Substitutions in a minibinder against a PadR domain

A tyrosine on one of the target's helices offers a binder both an aromatic ring to lie against and a hydroxyl for hydrogen bonding. The target is a transcription regulator PadR N-terminal domain-containing protein, and the binder is a helical minibinder of 67 residues. All structures and outcomes here are computed predictions, untested by experiment.

Target sequence: MKRNKHLPLTETTYYILLALFEEAHGYAIMQKVEEMSGGDVRIAAGTMYGAIENLLKQKWIKSIPSDDRRRKVYIITETGKEIVELETNRLRKLLNTANQLGFGGDSYDKV

Starting binder sequence: SNYYPNMSEEILEDRYYAILMMMEDAGASKETIDEYKRLAKKYLKEKDYEMFLRVAERYENIANALQ

The two are predicted to dock like this:
Amino acid sequence: MKRNKHLPLTETTYYILLALFEEAHGYAIMQKVEEMSGGDVRIAAGTMYGAIENLLKQKWIKSIPSDDRRRKVYIITETGKEIVELETNRLRKLLNTANQLGFGGDSYDKV
Amino acid sequence: SNYYPNMSEEILEDRYYAILMMMEDAGASKETIDEYKRLAKKYLKEKDYEMFLRVAERYENIANALQ
């Protein structure tokens, strides 16, 4: 996978992509983001739909058919999953650096 | 205003339904829900997206305050 010039992602964009590993409509995305962040990220609808528009243009997510023609359902694409993996690796490198300097403390980073 | 460039009318309609569901889950009164539906549908039909976004924001804030 080639390095993507769109990194780093905002925290909000990262959470939206994670929420869309399973299909969801807009309200469900907002609920999933709040839950996954432990309440730290309460995304406003305007911010969320602005991100959705950009993610659709980049083809990192897609809309999928739904019997409810008045609601769109979204899901991450294979390209979007690749971007999430790249961003996750970037964040892991940042965390590893901090851990080697004595910050953060988790059994995953101990030798 | 919160209108984002390149946002399609379909995305704005989806935002309409998201806010409606938020208000229903928050237990908003029938009167509040009916007023939201009336105003939001009016501005979407008129293609007054600036006013639609102001209405959507107002009623999102109402739903959040009820939770």

That tyrosine is the target's Tyr49, and the binder's first helix lies across it. Each variant makes a substitution in the best design so far, initially the starting binder.

Problem: What does Glu10Gln, in the binder's first helix, do to predicted affinity?

Solution: Predicted affinity is far lower. Glu10 rests against the target's Lys72 and forms a salt bridge with it, whereas the glutamine variant cannot be placed with confidence. Glutamine is similar in size but uncharged, which suggests that the charge matters.

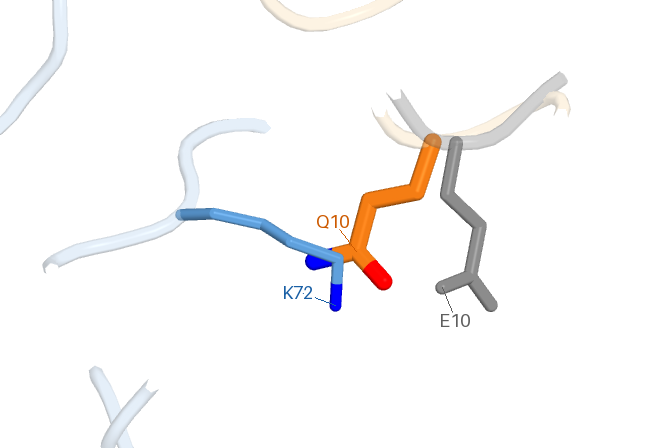
Glu10Gln is overlaid on the earlier pose, with the old side chain gray, the new one orange and the target's Lys72 blue. The close-ups each come from a single predicted structure, whose polar contacts are dashed; only those that persist from model to model count as bonds in the text.

Problem: How does Glu50Asp, in the third helix, fare?

Solution: It is predicted to be neutral. Neither side chain keeps a lasting contact with the target, and Glu50 stays.

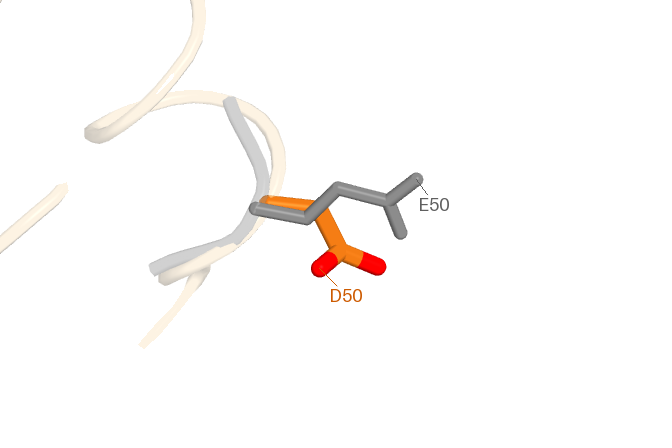
Glu50Asp is shown with no target residue near enough to draw.

Problem: What follows from Asp14Val, in the first helix?

Solution: The variant is predicted to bind far more weakly. Asp14 lies against the target's Tyr49 and Lys72 and hydrogen-bonds to Tyr49, Tyr74 and the Lys72 backbone. Valine's side chain cannot form such bonds, which may be why no reliable pose emerges.

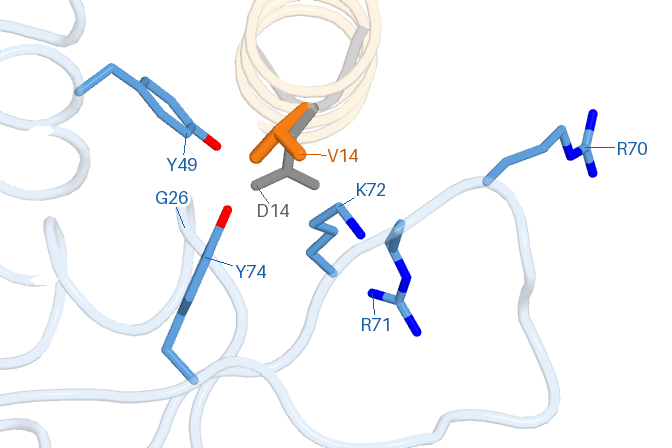
Asp14Val is overlaid on the earlier pose near the target's Tyr49, Lys72 and Tyr74.

Problem: How does Asn6Ala, in the binder's opening loop, compare?

Solution: Predicted affinity is about the same. Asn6 only grazes the target's Glu53 and alanine holds no contact, so little seems to be lost. Asn6 is retained.

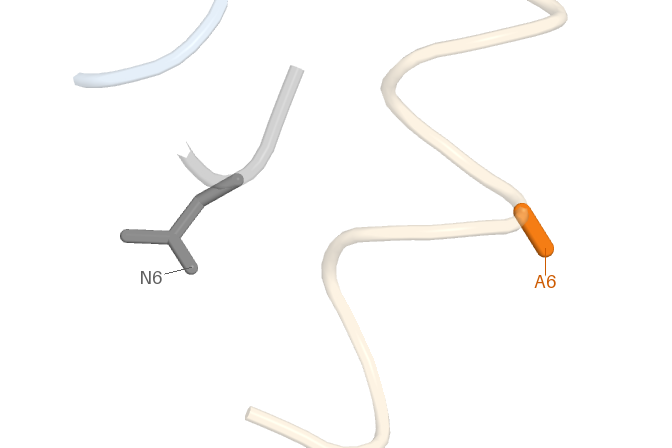
Asn6Ala is shown with the old binder overlaid on the new pose and no target residue in range.

Problem: What is the effect of Asp14Ser?

Solution: It is predicted to be strongly deleterious, and the binder's placement becomes uncertain. Serine is polar, but probably lacks the reach and charge that let aspartate link the target's Tyr49, Tyr74 and Lys72.

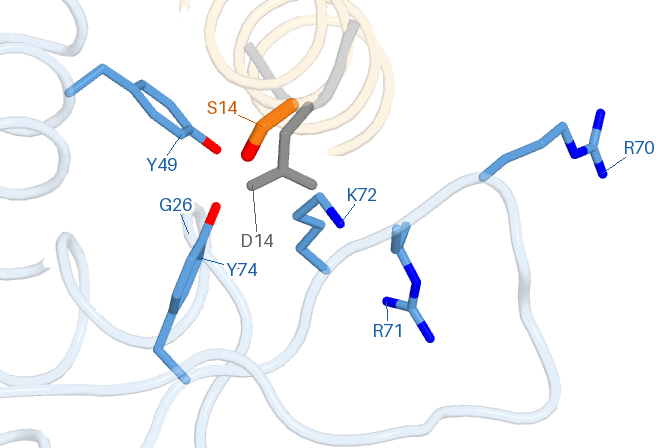
Asp14Ser is set on the earlier pose beside the target's Tyr49, Lys72 and Tyr74.

Problem: Where does Tyr17Glu, in the first helix, leave the design?

Solution: The variant is about level by the score. Glutamate leans on the target's Arg70, as tyrosine does, and adds a salt bridge. That pairing may merely offset the lost ring, and Tyr17 stays.

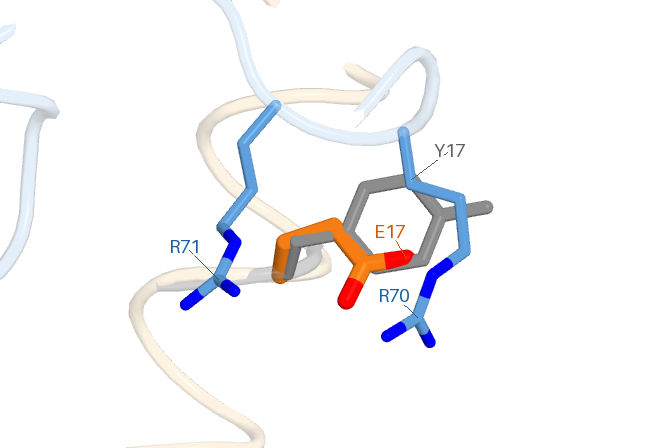
Tyr17Glu appears with the target's Arg70 and Arg71.

Problem: What is expected of Ile11Ser, in the same helix?

Solution: It is expected to reduce affinity greatly. Ile11 presses against the target's Tyr49, while serine keeps no steady contact and the binder sits differently. Hydrophobic contact with the ring may help fix the orientation.

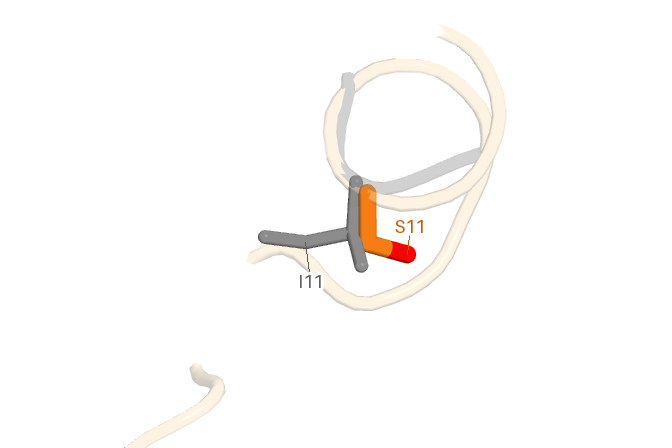
Ile11Ser is shown with the old binder overlaid on the new pose and no target residue close enough to draw.

Problem: How does Ala18Thr, further along that helix, fare?

Solution: Predicted affinity is higher. Like alanine, threonine touches the target's Tyr27 and Tyr49, but it also hydrogen-bonds to Tyr49, the likely source of the gain. This variant becomes the best design so far.

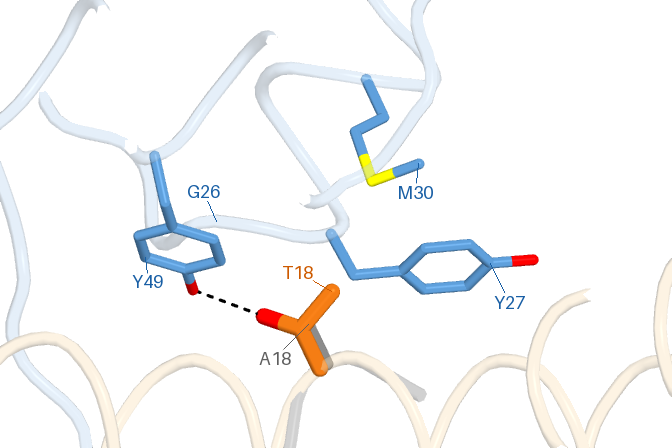
Ala18Thr appears with the target's Gly26, Tyr27, Met30 and Tyr49.

Problem: With the binder's Thr18 in place, what does Ile11Thr do?

Solution: The variant is far inferior by the score and has no dependable pose. Threonine is branched like isoleucine but smaller and more polar, so, like serine, it probably offers the target's Tyr49 too little nonpolar surface.

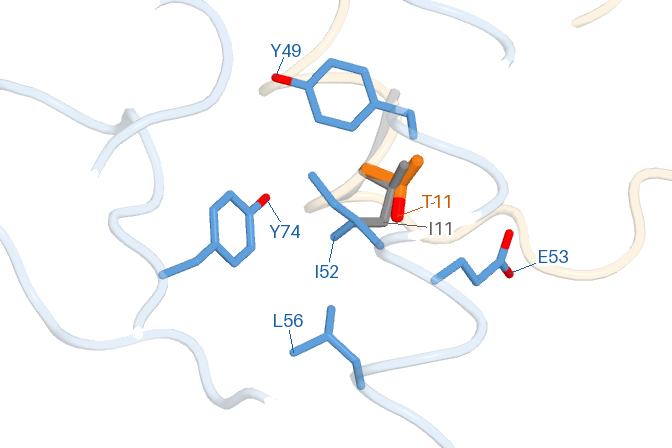
Ile11Thr is overlaid on the earlier pose near the target's Tyr49, Ile52 and Leu56.

Problem: What comes of Glu60Asp, in the third helix?

Solution: Predicted affinity is lower. Glu60 lies against the target's Ala45 and hydrogen-bonds to its backbone. Aspartate bonds to the backbones of both Ala45 and Gly46 but loses the packing. Elsewhere, binder Gln67 gains a hydrogen bond to target Arg42, and binder Met21 loses touch with target Arg71. The shorter side chain may force an unhelpful adjustment.

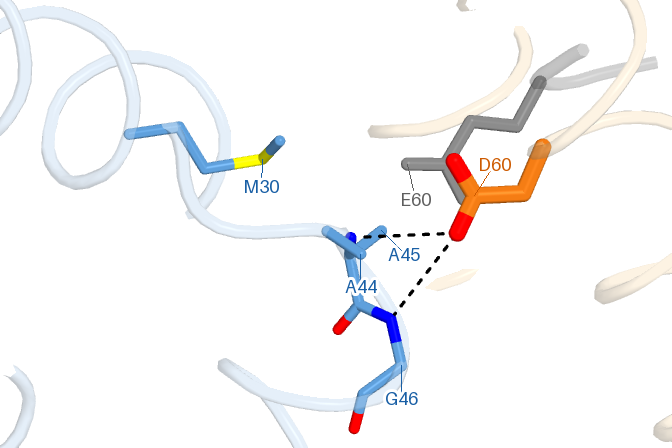
Glu60Asp appears with the target's Met30, Ala44, Ala45 and Gly46.

Problem: How does Met21Glu, in the first helix, compare?

Solution: It is predicted to be neutral. Met21 rests on the target's His25, Tyr27 and Arg71. Glutamate still touches Tyr27 and Arg71, hydrogen-bonds to His25 and forms a salt bridge with Arg71. The cost of desolvating a flexible charged group may cancel these gains, and the substitution is not kept.

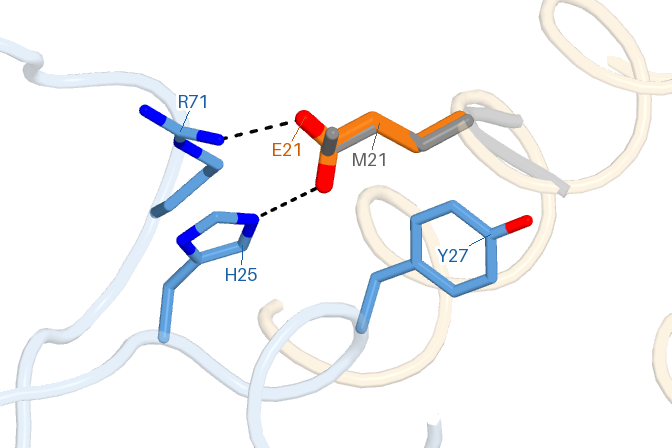
Met21Glu appears with the target's His25, Tyr27 and Arg71.

Problem: What is the outcome of Glu60Lys?

Solution: Much weaker binding is predicted, with no trustworthy placement. The target's Ala45 begins a helix, where exposed backbone amides tend to welcome an acid such as the binder's Glu60. A positive lysine is probably a poor match.

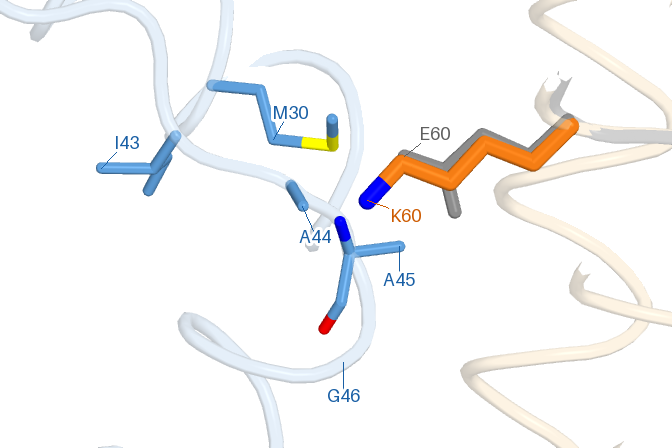
Glu60Lys is set on the earlier pose near the target's Ala44, Ala45 and Gly46.

Problem: How does Met21Asp fare?

Solution: The variant is predicted to bind more tightly. Aspartate gives up methionine's contact with the target's His25, stays against Tyr27 and forms a salt bridge with Arg71. Since glutamate makes that bridge without benefit, the shorter, less flexible acid seems to position its charge better. Asp21 is carried forward with Thr18.

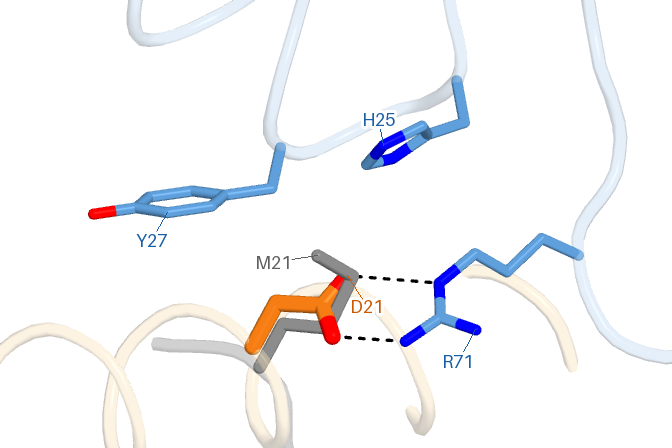
Met21Asp is shown beside the target's His25, Tyr27 and Arg71.

Problem: What follows from Glu60Phe?

Solution: It is expected to reduce affinity. The ring contacts the target's Met30, Ala44 and Ala45, and binder Gln67 gains a hydrogen bond to target Arg42, but the bond to the Ala45 backbone disappears. The added packing apparently cannot replace it.

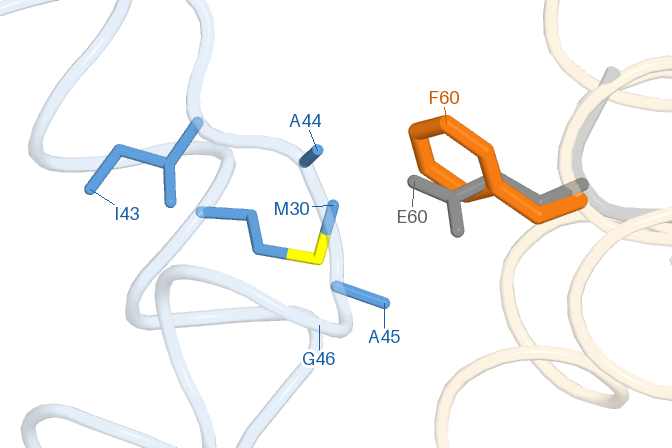
Glu60Phe appears with the target's Met30, Ala44 and Ala45.

Problem: What does Arg15Trp, in the first helix, do?

Solution: It is predicted to be beneficial. In the best design so far, Arg15 touches only the target's Tyr49, whereas tryptophan covers Ala45, Gly46 and Tyr49. Its broad ring plausibly suits the surface left open by those small residues. Trp15 joins the retained substitutions.

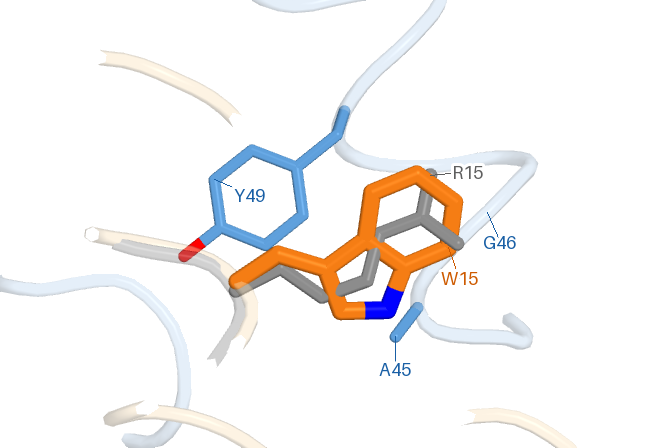
Arg15Trp appears with the target's Ala45, Gly46 and Tyr49.

Problem: How does Met7Leu, in the opening loop, compare?

Solution: Predicted affinity is essentially unchanged. Met7 meets the target's Tyr49 and Glu53, and leucine reaches only Glu53. This particular tyrosine contact seems dispensable, though Met7 stays.

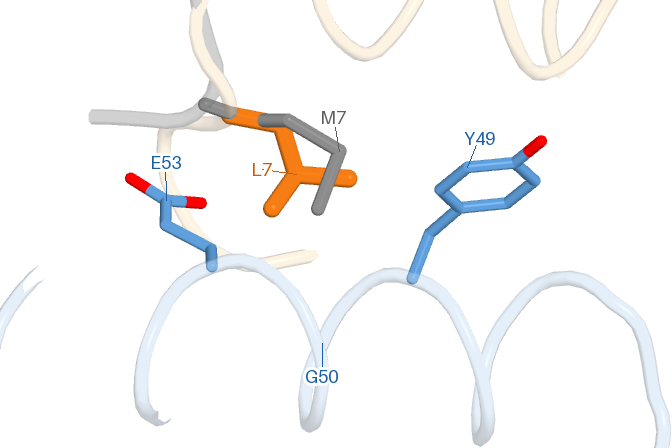
Met7Leu appears with the target's Tyr49, Gly50 and Glu53.

Problem: What is the effect of Thr18Met?

Solution: The variant is inferior by the score. Methionine retains contact with the target's Tyr27 and Tyr49 and extends to Gly26, Met30, Ala45 and Met48, but loses the hydrogen bond to Tyr49. That loss, or crowding, probably outweighs the wider contact.

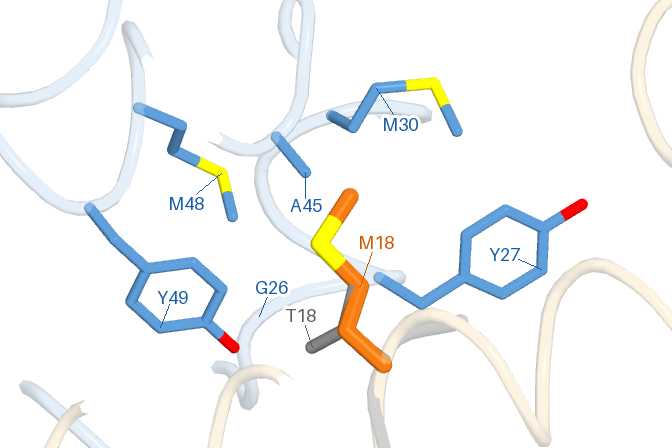
Thr18Met is shown among the target's Tyr27, Met30, Met48 and Tyr49.

Problem: What comes of Asp21Gln?

Solution: It is predicted to be deleterious. Glutamine still lies against the target's Tyr27 but has no salt bridge with Arg71, consistent with a preference for a short acid here.

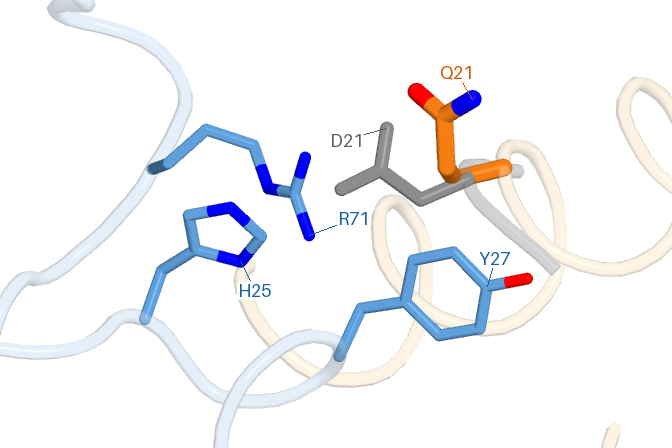
Asp21Gln appears with the target's His25, Tyr27 and Arg71.

Problem: How does Lys41Arg, in the second helix, fare?

Solution: It is expected to leave affinity about the same. Neither residue steadily engages the target, and Lys41 remains.

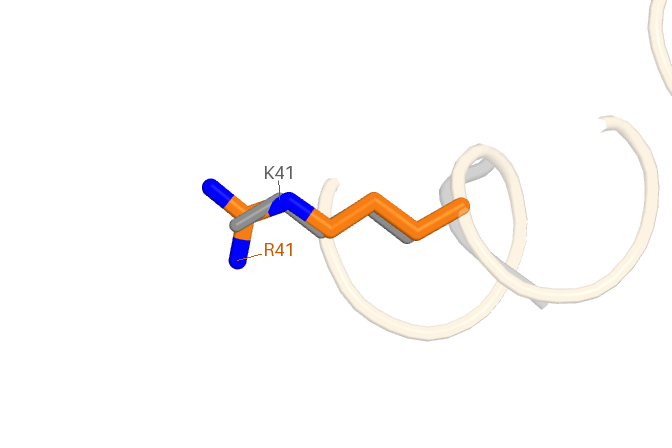
Lys41Arg is shown with no target residue near enough to draw.

The best design overall carries Arg15Trp + Ala18Thr + Met21Asp. It is predicted to bind far more tightly than the starting binder, and its interface is modelled with confidence.

Final binder sequence: SNYYPNMSEEILEDWYYTILDMMEDAGASKETIDEYKRLAKKYLKEKDYEMFLRVAERYENIANALQ

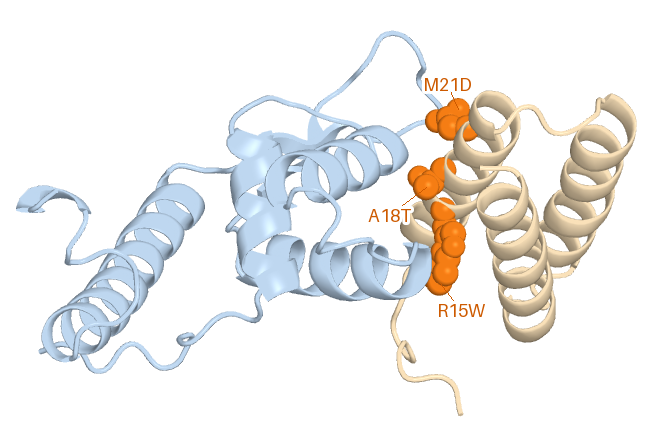
The final complex shows the target in pale blue, the binder in pale orange and the side chains of Arg15Trp + Ala18Thr + Met21Asp as orange spheres.

The predictions favor a binder whose first helix surrounds the target's Tyr49 with hydrophobic Ile11, broad aromatic Trp15, and hydrogen bonds from Asp14 and compact Thr18. They also favor acids facing the target's basic loop, with binder Glu10 at Lys72 and the short binder Asp21 at Arg71. On the binder's third helix, Glu60 does best among the residues tried, combining packing and a backbone hydrogen bond at the target's Ala45. Binder Met22 and Asp25 contact the target's Tyr27, but no variant tests them.

The predictions argue against small polar residues at binder position 11, loss of the acid at 10, 14 or 21, a bulky methionine at 18, and a shorter, aromatic or especially a positive side chain at 60. Extra contacts alone do not ensure a predicted gain, and the substitutions tried in the opening loop or away from the interface make little difference.